# Side-chain edits in a minibinder against PagC

The target is the virulence membrane protein PagC from Salmonella typhimurium.

Target sequence: DTNAFSVGYAQSKVQDFKNIRGVNVKYRYEDDSPVSFISSLSYLYGDRQASGSVEPEGIHYHDKFEVKYGSLMVGPAYRLSDNFSLYALAGVGTVKATFKEHSTQDGDSFSNKISSRKTGFAWGAGVQMNPLENIVVDVGYEGSNISSTKINGFNVGVGYRF

Starting binder sequence: DEAMKEAKDLAKFVRDHFLNSPNGIEILEEKEGKDYVYYKFRDKKTGATIYFLAEKNPDDGSVFIAMLILLAQ

Computed backbone of the complex, before any changes:
């Protein structure tokens, strides 16, 4: 029996927003069967900001809209050779959207924060390669549709099998 | 911080699996602070050294996770 962990870079496009970036971690448990268990955890972040002034009132503002995406998925992996495996994943994804604003007028400041969180179905598929028995290279795809917003992306990682 | 707490839980899951390995993986170094956790492992069977770091960026709250593997010569 073997365990494997991989850590990698993740990038996804959030529909009508922008690319968000972060981290993906996968865990795989493998026995002597060609079918094994794999799980995936992703966390990605992105933001947009705007600043400006309202004259003659002397108001200066800074607005920030941020998106945090997380997912947890599990599924089967299939070993095709000593060096190559395929996998499929399904699970849940969650998006937290936060709008923050900060403004000043005549030295006084005002801040406000509004946030919303939504959850939906996530799925993935990919490959794991073993250039050496103890080394993992992972390339994956992850997609989700959360409240009619599509989020699609990839992740690439390296890891250790032991 | 929810993301860093989850990252620390993940780090513990990683640590426990490495240390429970029958192949004699040992921990050479471990450190934990408010916004980070770090491990250095040695796989005695292969001679590899494995580093694991999870760290929160204090400016934006994002979490960086990395694993580095140095193979034996």
């Amino acid at each position: 029996d073997t365990n494997a962990f991989s850590v990698g870079y993740a990038q996804s496009k959030v529909q009508d927003f922008k690319n968000i970036r972060g981290v993906n971690v996968k865990y795989r448990y493998e026995d002597d069967s060609p079918v094994s268990f794999i799980s995936s955890l992703s966390y990605l972040y992105g933001d947009r900001q705007a600043s400006g002034s309202v004259e003659p009132e002397g108001i200066h503002y800074h607005d920030k809209f941020e998106v945090k995406y997380g997912s947890l998925m599990v599924g089967p992996a299939y070993r095709l050779s000593d060096n190559f495996s395929l996998y499929a994943l399904a699970g849940v994804g969650t998006v937290k959207a936060t709008f923050k604003e900060h403004s000043t007028q005549d030295g006084d400041s005002f801040s406000n924060k509004i946030s919303s969180r939504k959850t939906g179905f996530a799925w993935g598929a990919g490959v794991q390669m073993n250039p050496l028995e103890n080394i993992v290279v992972d390339v994956g795809y992850e997609g989700s549709n959360i409240s009619s917003t599509k989020i699609n992306g990839f992740n690439v990682g390296v890891g250790y099998r032991f | 911080d929810e993301a860093m707490k989850e990252a620390k839980d993940l780090a513990k899951f990683v640590r426990d699996h490495f240390l429970n390995s029958p192949n004699g993986i040992e921990i050479l170094e471990e450190k934990e602070g408010k916004d980070y956790v770090y491990y250095k492992f040695r796989d005695k069977k292969t001679g590899a050294t494995i580093y694991f770091l999870a760290e929160k960026n204090p400016d934006d709250g994002s979490v960086f996770i990395a694993m580095l593997i140095l193979l034996a010569q």

Nothing here is measured in a laboratory: all structures and outcomes are computed predictions.

## The D60 loop and the middle of helix 1

In predicted binding, the D60→W variant is severely impaired relative to the start, which remains the running best. The binder's loop residue D60 rests against target Y45, whereas tryptophan finds no stable partner. Binder F13, F18 and I65 also lose their respective contacts with target Y27, Y160 and V25, suggesting that the bulky ring disturbs the fit well beyond the loop.

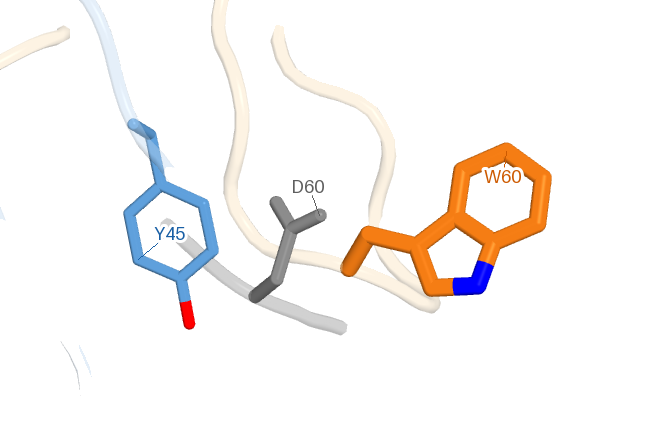
D60→W beside target Y45, with the old side chain in gray, the new one in orange and the target in blue. Only one of the repeated predictions is pictured each time, with dashes for its possible hydrogen bonds; some don't hold up in repeat predictions, and the text doesn't count them.

The V14→M + H17→A variant, built from the running best, is predicted to bind about equally well and is not kept. Methionine retains valine's contact with target F5. Alanine also touches F5, but trades histidine's contact with target Y27 for one with F162. Elsewhere, binder E6 replaces A3 against target Y43 and forms a hydrogen bond to it, so gains and losses may cancel.

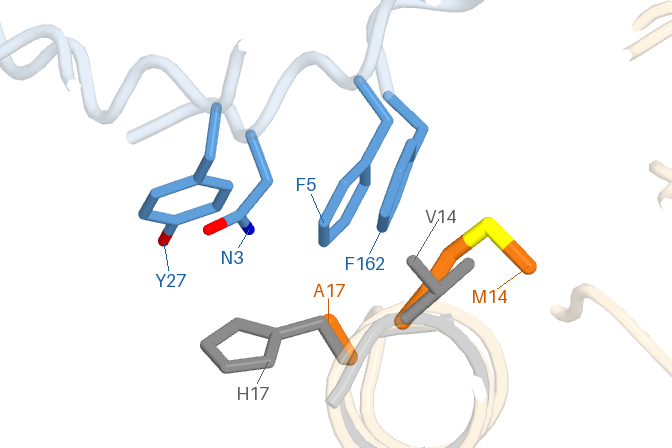
V14→M + H17→A with target N3, F5, Y27 and F162.

H17→M is flagged for a possible large loss of affinity in the prediction, and is set aside. Methionine keeps histidine's partners, target F5 and Y27, and adds F162. Around it, however, binder F13 and F18 give up target F5 while binder L10 and F52 move onto it, and binder A3 leaves target Y43. This rearrangement may cost more than is recovered by a new hydrogen bond from binder N23 to the backbone of target F162.

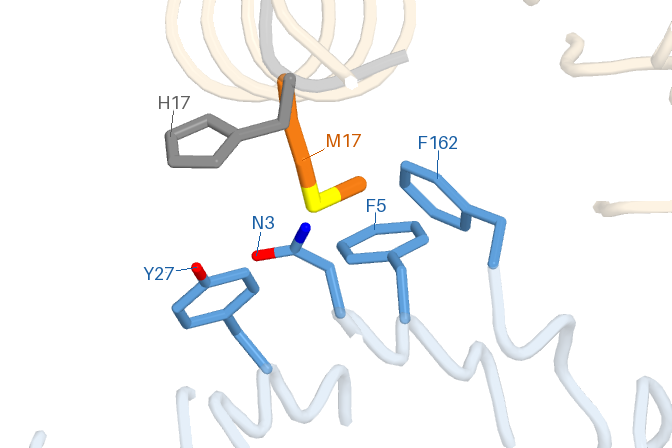
H17→M with target N3, F5, Y27 and F162.

## The sheet and the adjoining helix face

For V14→Y + I65→Y, computed binding is greatly impaired, and the running best stands. Binder V14 in helix 1 normally meets target F5, while I65 in strand 4 lies across target V7, V23 and V25. The variant cannot be placed reliably on the target. Tyrosine may be too large or too polar for these compact hydrophobic contacts, but neither edit can be blamed individually.

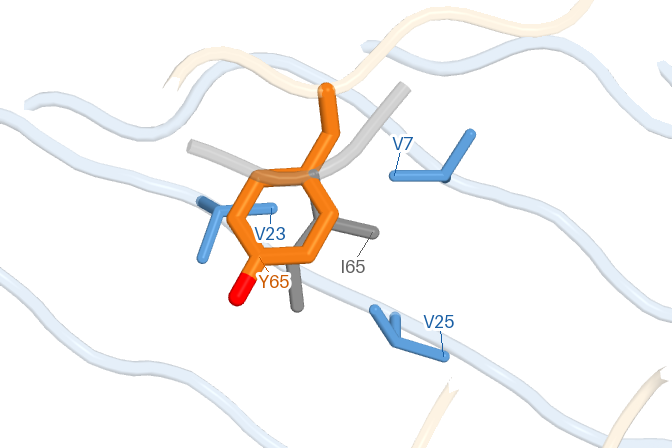
I65→Y with target V7, V23 and V25.

Made from the running best, the M67→F variant is predicted to be a far weaker binder and is dropped. M67 in strand 4 contacts target V7 and G159, and with phenylalanine the binding position becomes uncertain. Because glycine has no side chain, G159 offers a shallow surface that a flexible methionine can plausibly follow better than a rigid ring.

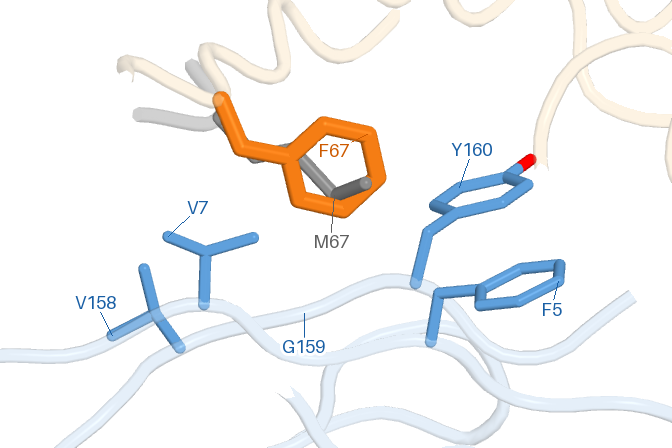
M67→F with target F5, V7, V158, G159 and Y160.

The prediction flags F18→M + I50→N for a possible steep fall in affinity, and neither edit is kept. Binder F18 sits among target F5, Y160 and F162, and I50 in strand 3 also leans on target Y160. No dependable arrangement emerges for the variant. Removing a ring and making a neighbor polar probably weakens the cover over this aromatic patch, although the two effects are not separated.

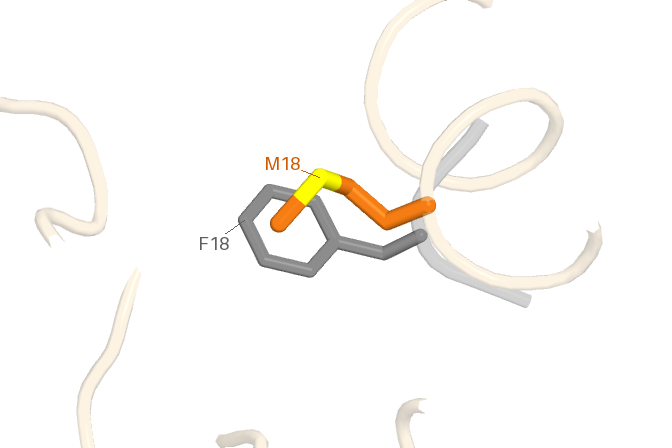
F18→M, with the old binder laid onto the new pose and no target residue near enough to draw.

Modelled binding of the L10→F + V63→I variant is slightly improved, making it the running best. Phenylalanine keeps leucine's contact with target V25 and extends to F5. In strand 4, V63 only grazes target V23 and Y43, whereas the longer isoleucine settles against Y43. Both edits add hydrophobic surface, and the gain belongs to the pair.

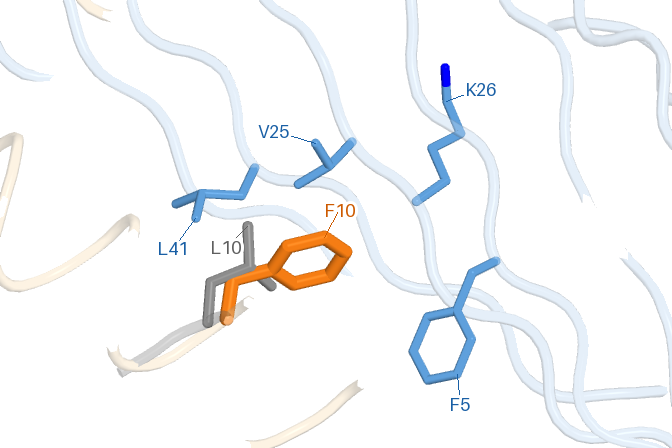
L10→F with target F5, V25, K26 and L41.

The M67→S variant of this new running best is expected to bind far more weakly and is discarded. Methionine spans target V7 and G159, but the serine variant has no trustworthy placement. Serine is probably too short and polar to fill that space. Taken with the phenylalanine result, this suggests a need for both nonpolar reach and flexibility.

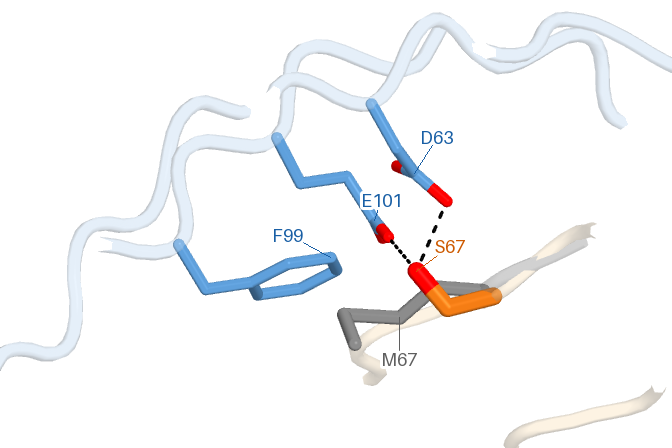
M67→S, with the old binder laid onto the new pose, near target D63, F99 and E101.

I65→W carries a flag for a possible loss of predicted affinity and is not adopted. Isoleucine fits against target V7, V23 and V25. With tryptophan the binder docks differently, and residue 65 meets target W123, G124, A125 and Y141 instead. The valine patch seems unable to accommodate a large ring, consistent with the earlier variant containing tyrosine here.

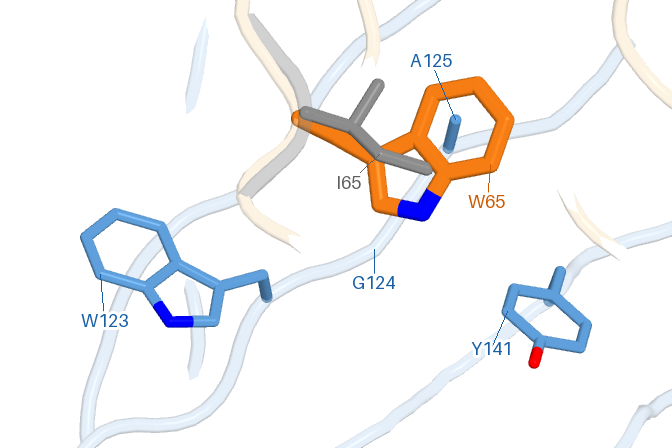
I65→W, with the old binder laid onto the new pose, near target W123, G124, A125 and Y141.

In computed binding, the A48→N variant is slightly improved, and the edit joins the running best. Alanine in strand 3 simply touches target Y160. Asparagine keeps that contact and adds a hydrogen bond, complementing those made to the same tyrosine by binder D43 and T46. The added bond plausibly explains the small gain, which comes even though binder I63 slips off target Y43.

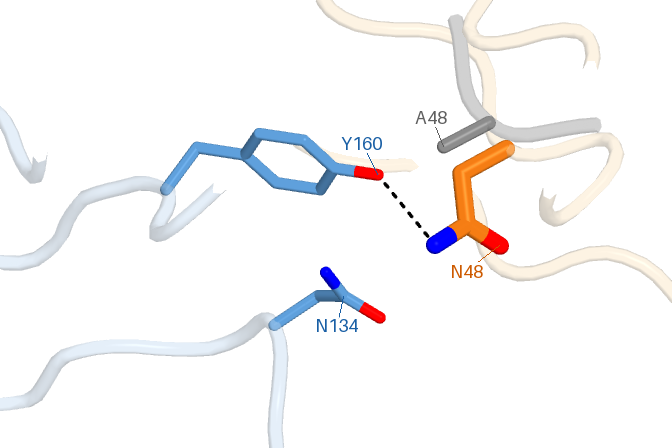
A48→N with target N134 and Y160.

## Along helix 1

Built from the running best, the F10→L reversion is predicted to be neither clearly stronger nor weaker, so F10 stays. Phenylalanine here contacts target F5, V7 and V25, while leucine reaches only V25. Binder I63 regains target Y43, which may compensate. The ring is therefore dispensable in this background and cannot be assumed to explain the earlier paired gain.

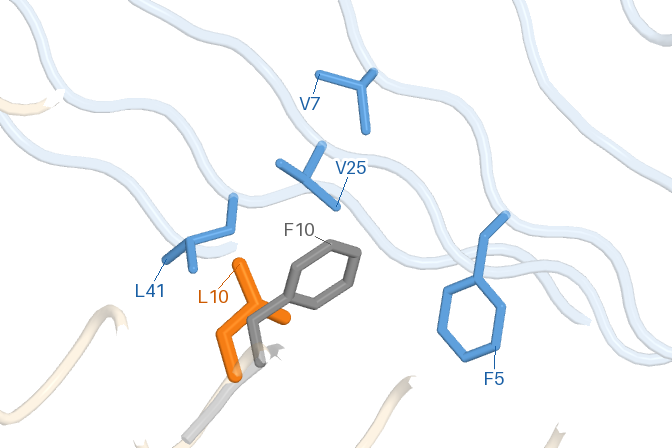
F10→L with target F5, V7, V25 and L41.

E6→I is flagged for a possible gain in predicted affinity and is carried into the running best. Glutamate lies against target Y43, whereas isoleucine only brushes target L41, and binder I63 returns to Y43. The new side chain's own contacts do little to explain the gain. Removing a charge beside a largely nonpolar surface may be what helps.

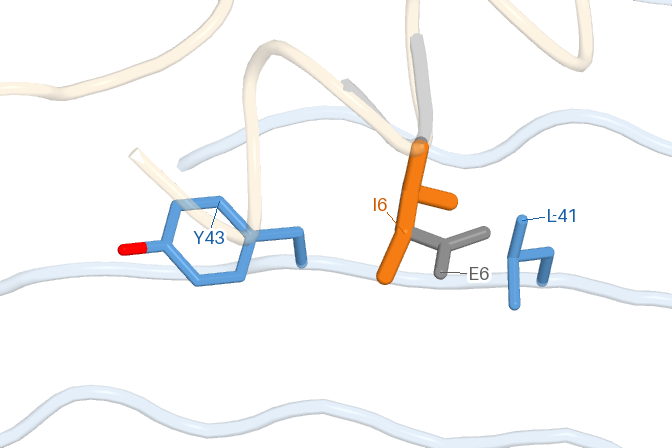
E6→I with target L41 and Y43.

Predicted binding of the F10→L + F18→Y variant is severely impaired, leaving the running best in place. Before the edits, binder F10 covers target F5, V7 and V25, and binder F18 nests among target F5, Y160 and F162. Afterwards the complex is too uncertain for contacts to be read. Since F10→L alone is neutral in a similar background, suspicion falls on the tyrosine hydroxyl entering a hydrophobic cluster, though a joint effect remains possible.

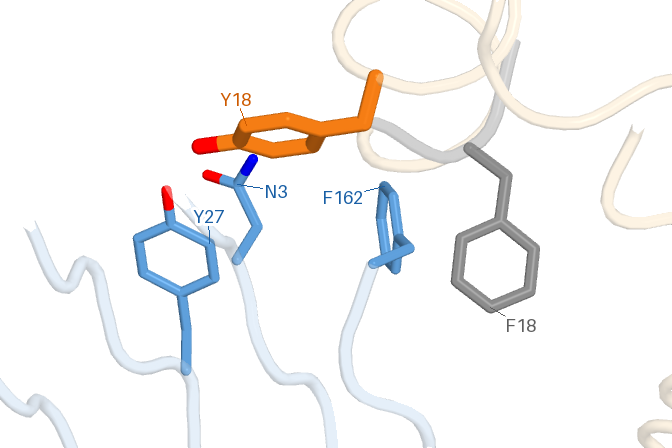
F18→Y, with the old binder laid onto the new pose, near target N3, Y27 and F162.

The E2→D variant is modelled as binding about as well as the running best from which it is built, and E2 is retained. Glutamate forms a salt bridge with target R117, while the shorter aspartate makes no lasting contact. This ion pair at the tip of the helix appears to contribute little.

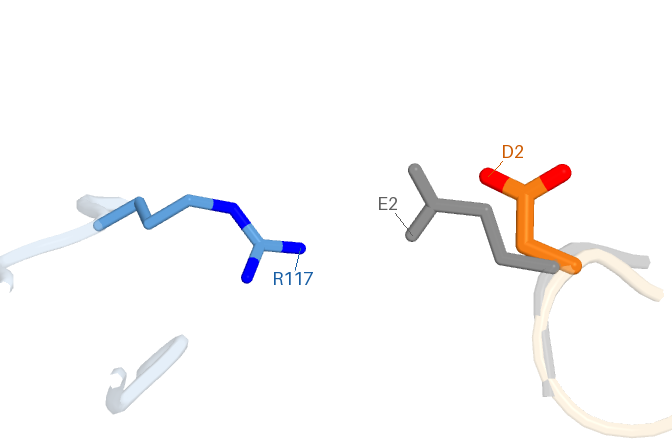
E2→D with target R117.

On the current running best, H17→M is flagged as possibly neutral for predicted affinity, and it is not taken up. Methionine preserves histidine's contacts with target F5, Y27 and F162 and adds N3, while the salt bridge from binder E2 to target R117 is lost. The same edit is very costly in the starting design. This time binder F13 and F18 stay on target F5, so the intervening edits may have made the interface more tolerant.

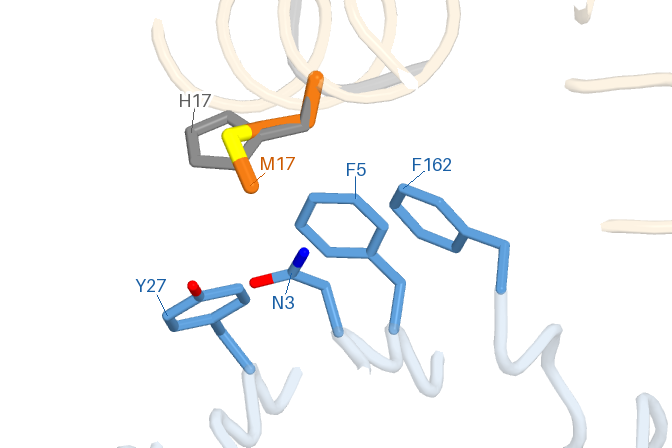
H17→M with target N3, F5, Y27 and F162.

## Strand 4 and its preceding loop

For D60→V + M67→Q, modelled binding is greatly impaired, and both edits are dropped. In the running best, binder D60 touches target Y45 and binder M67 lies over target G159. The variant yields no credible binding geometry. Glutamine is about as long as methionine, but its polar amide may suit this surface poorly. Both positions are sensitive to other single edits, so either could be responsible.

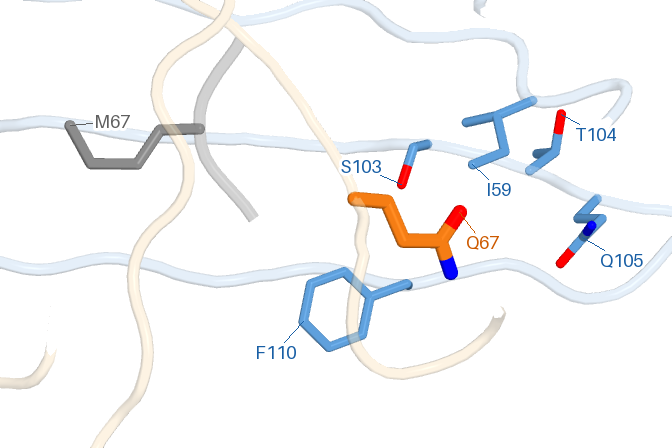
M67→Q, with the old binder laid onto the new pose, near target I59, S103, T104, Q105 and F110.

## The interface as a whole

The overall best design carries L10→F + V63→I + A48→N + E6→I. It is predicted to bind far better than the start, and its interface is modelled with confidence.

Final binder sequence: DEAMKIAKDFAKFVRDHFLNSPNGIEILEEKEGKDYVYYKFRDKKTGNTIYFLAEKNPDDGSIFIAMLILLAQ

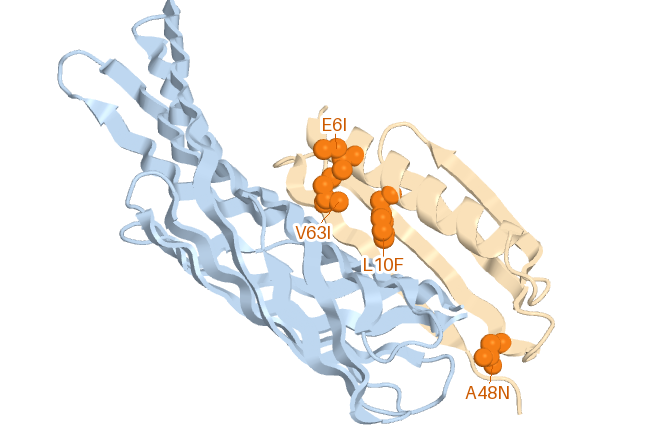
The final complex, with the target in pale blue, the binder in pale orange and the side chains that differ from the start as orange spheres.

The predictions favor a close-fitting hydrophobic face laid across the PagC strands. In the binder's helix 1, F13, V14, H17 and F18 gather around target F5, with contacts extending to target Y27, Y160 and F162. Phenylalanine is the safest choice at position 18, although the evidence comes from paired edits. Position 10 accepts leucine or phenylalanine, position 6 does better with isoleucine than glutamate, and tolerance at position 17 depends on the background.

On the binder's sheet, the favored residues are a branched aliphatic isoleucine at 65 for the target's valine patch and a flexible, nonpolar methionine at 67 over target G159. Binder I50, I63 and I69 extend this hydrophobic surface. Polar side chains fit where they can hydrogen-bond to target Y160, as binder D43, T46 and N48 do. Aspartate is worth keeping at binder position 60, whereas the salt bridge from position 2 appears optional.

The predictions argue against tryptophan at binder position 60, large rings at 65, and aromatic or polar replacements at 67.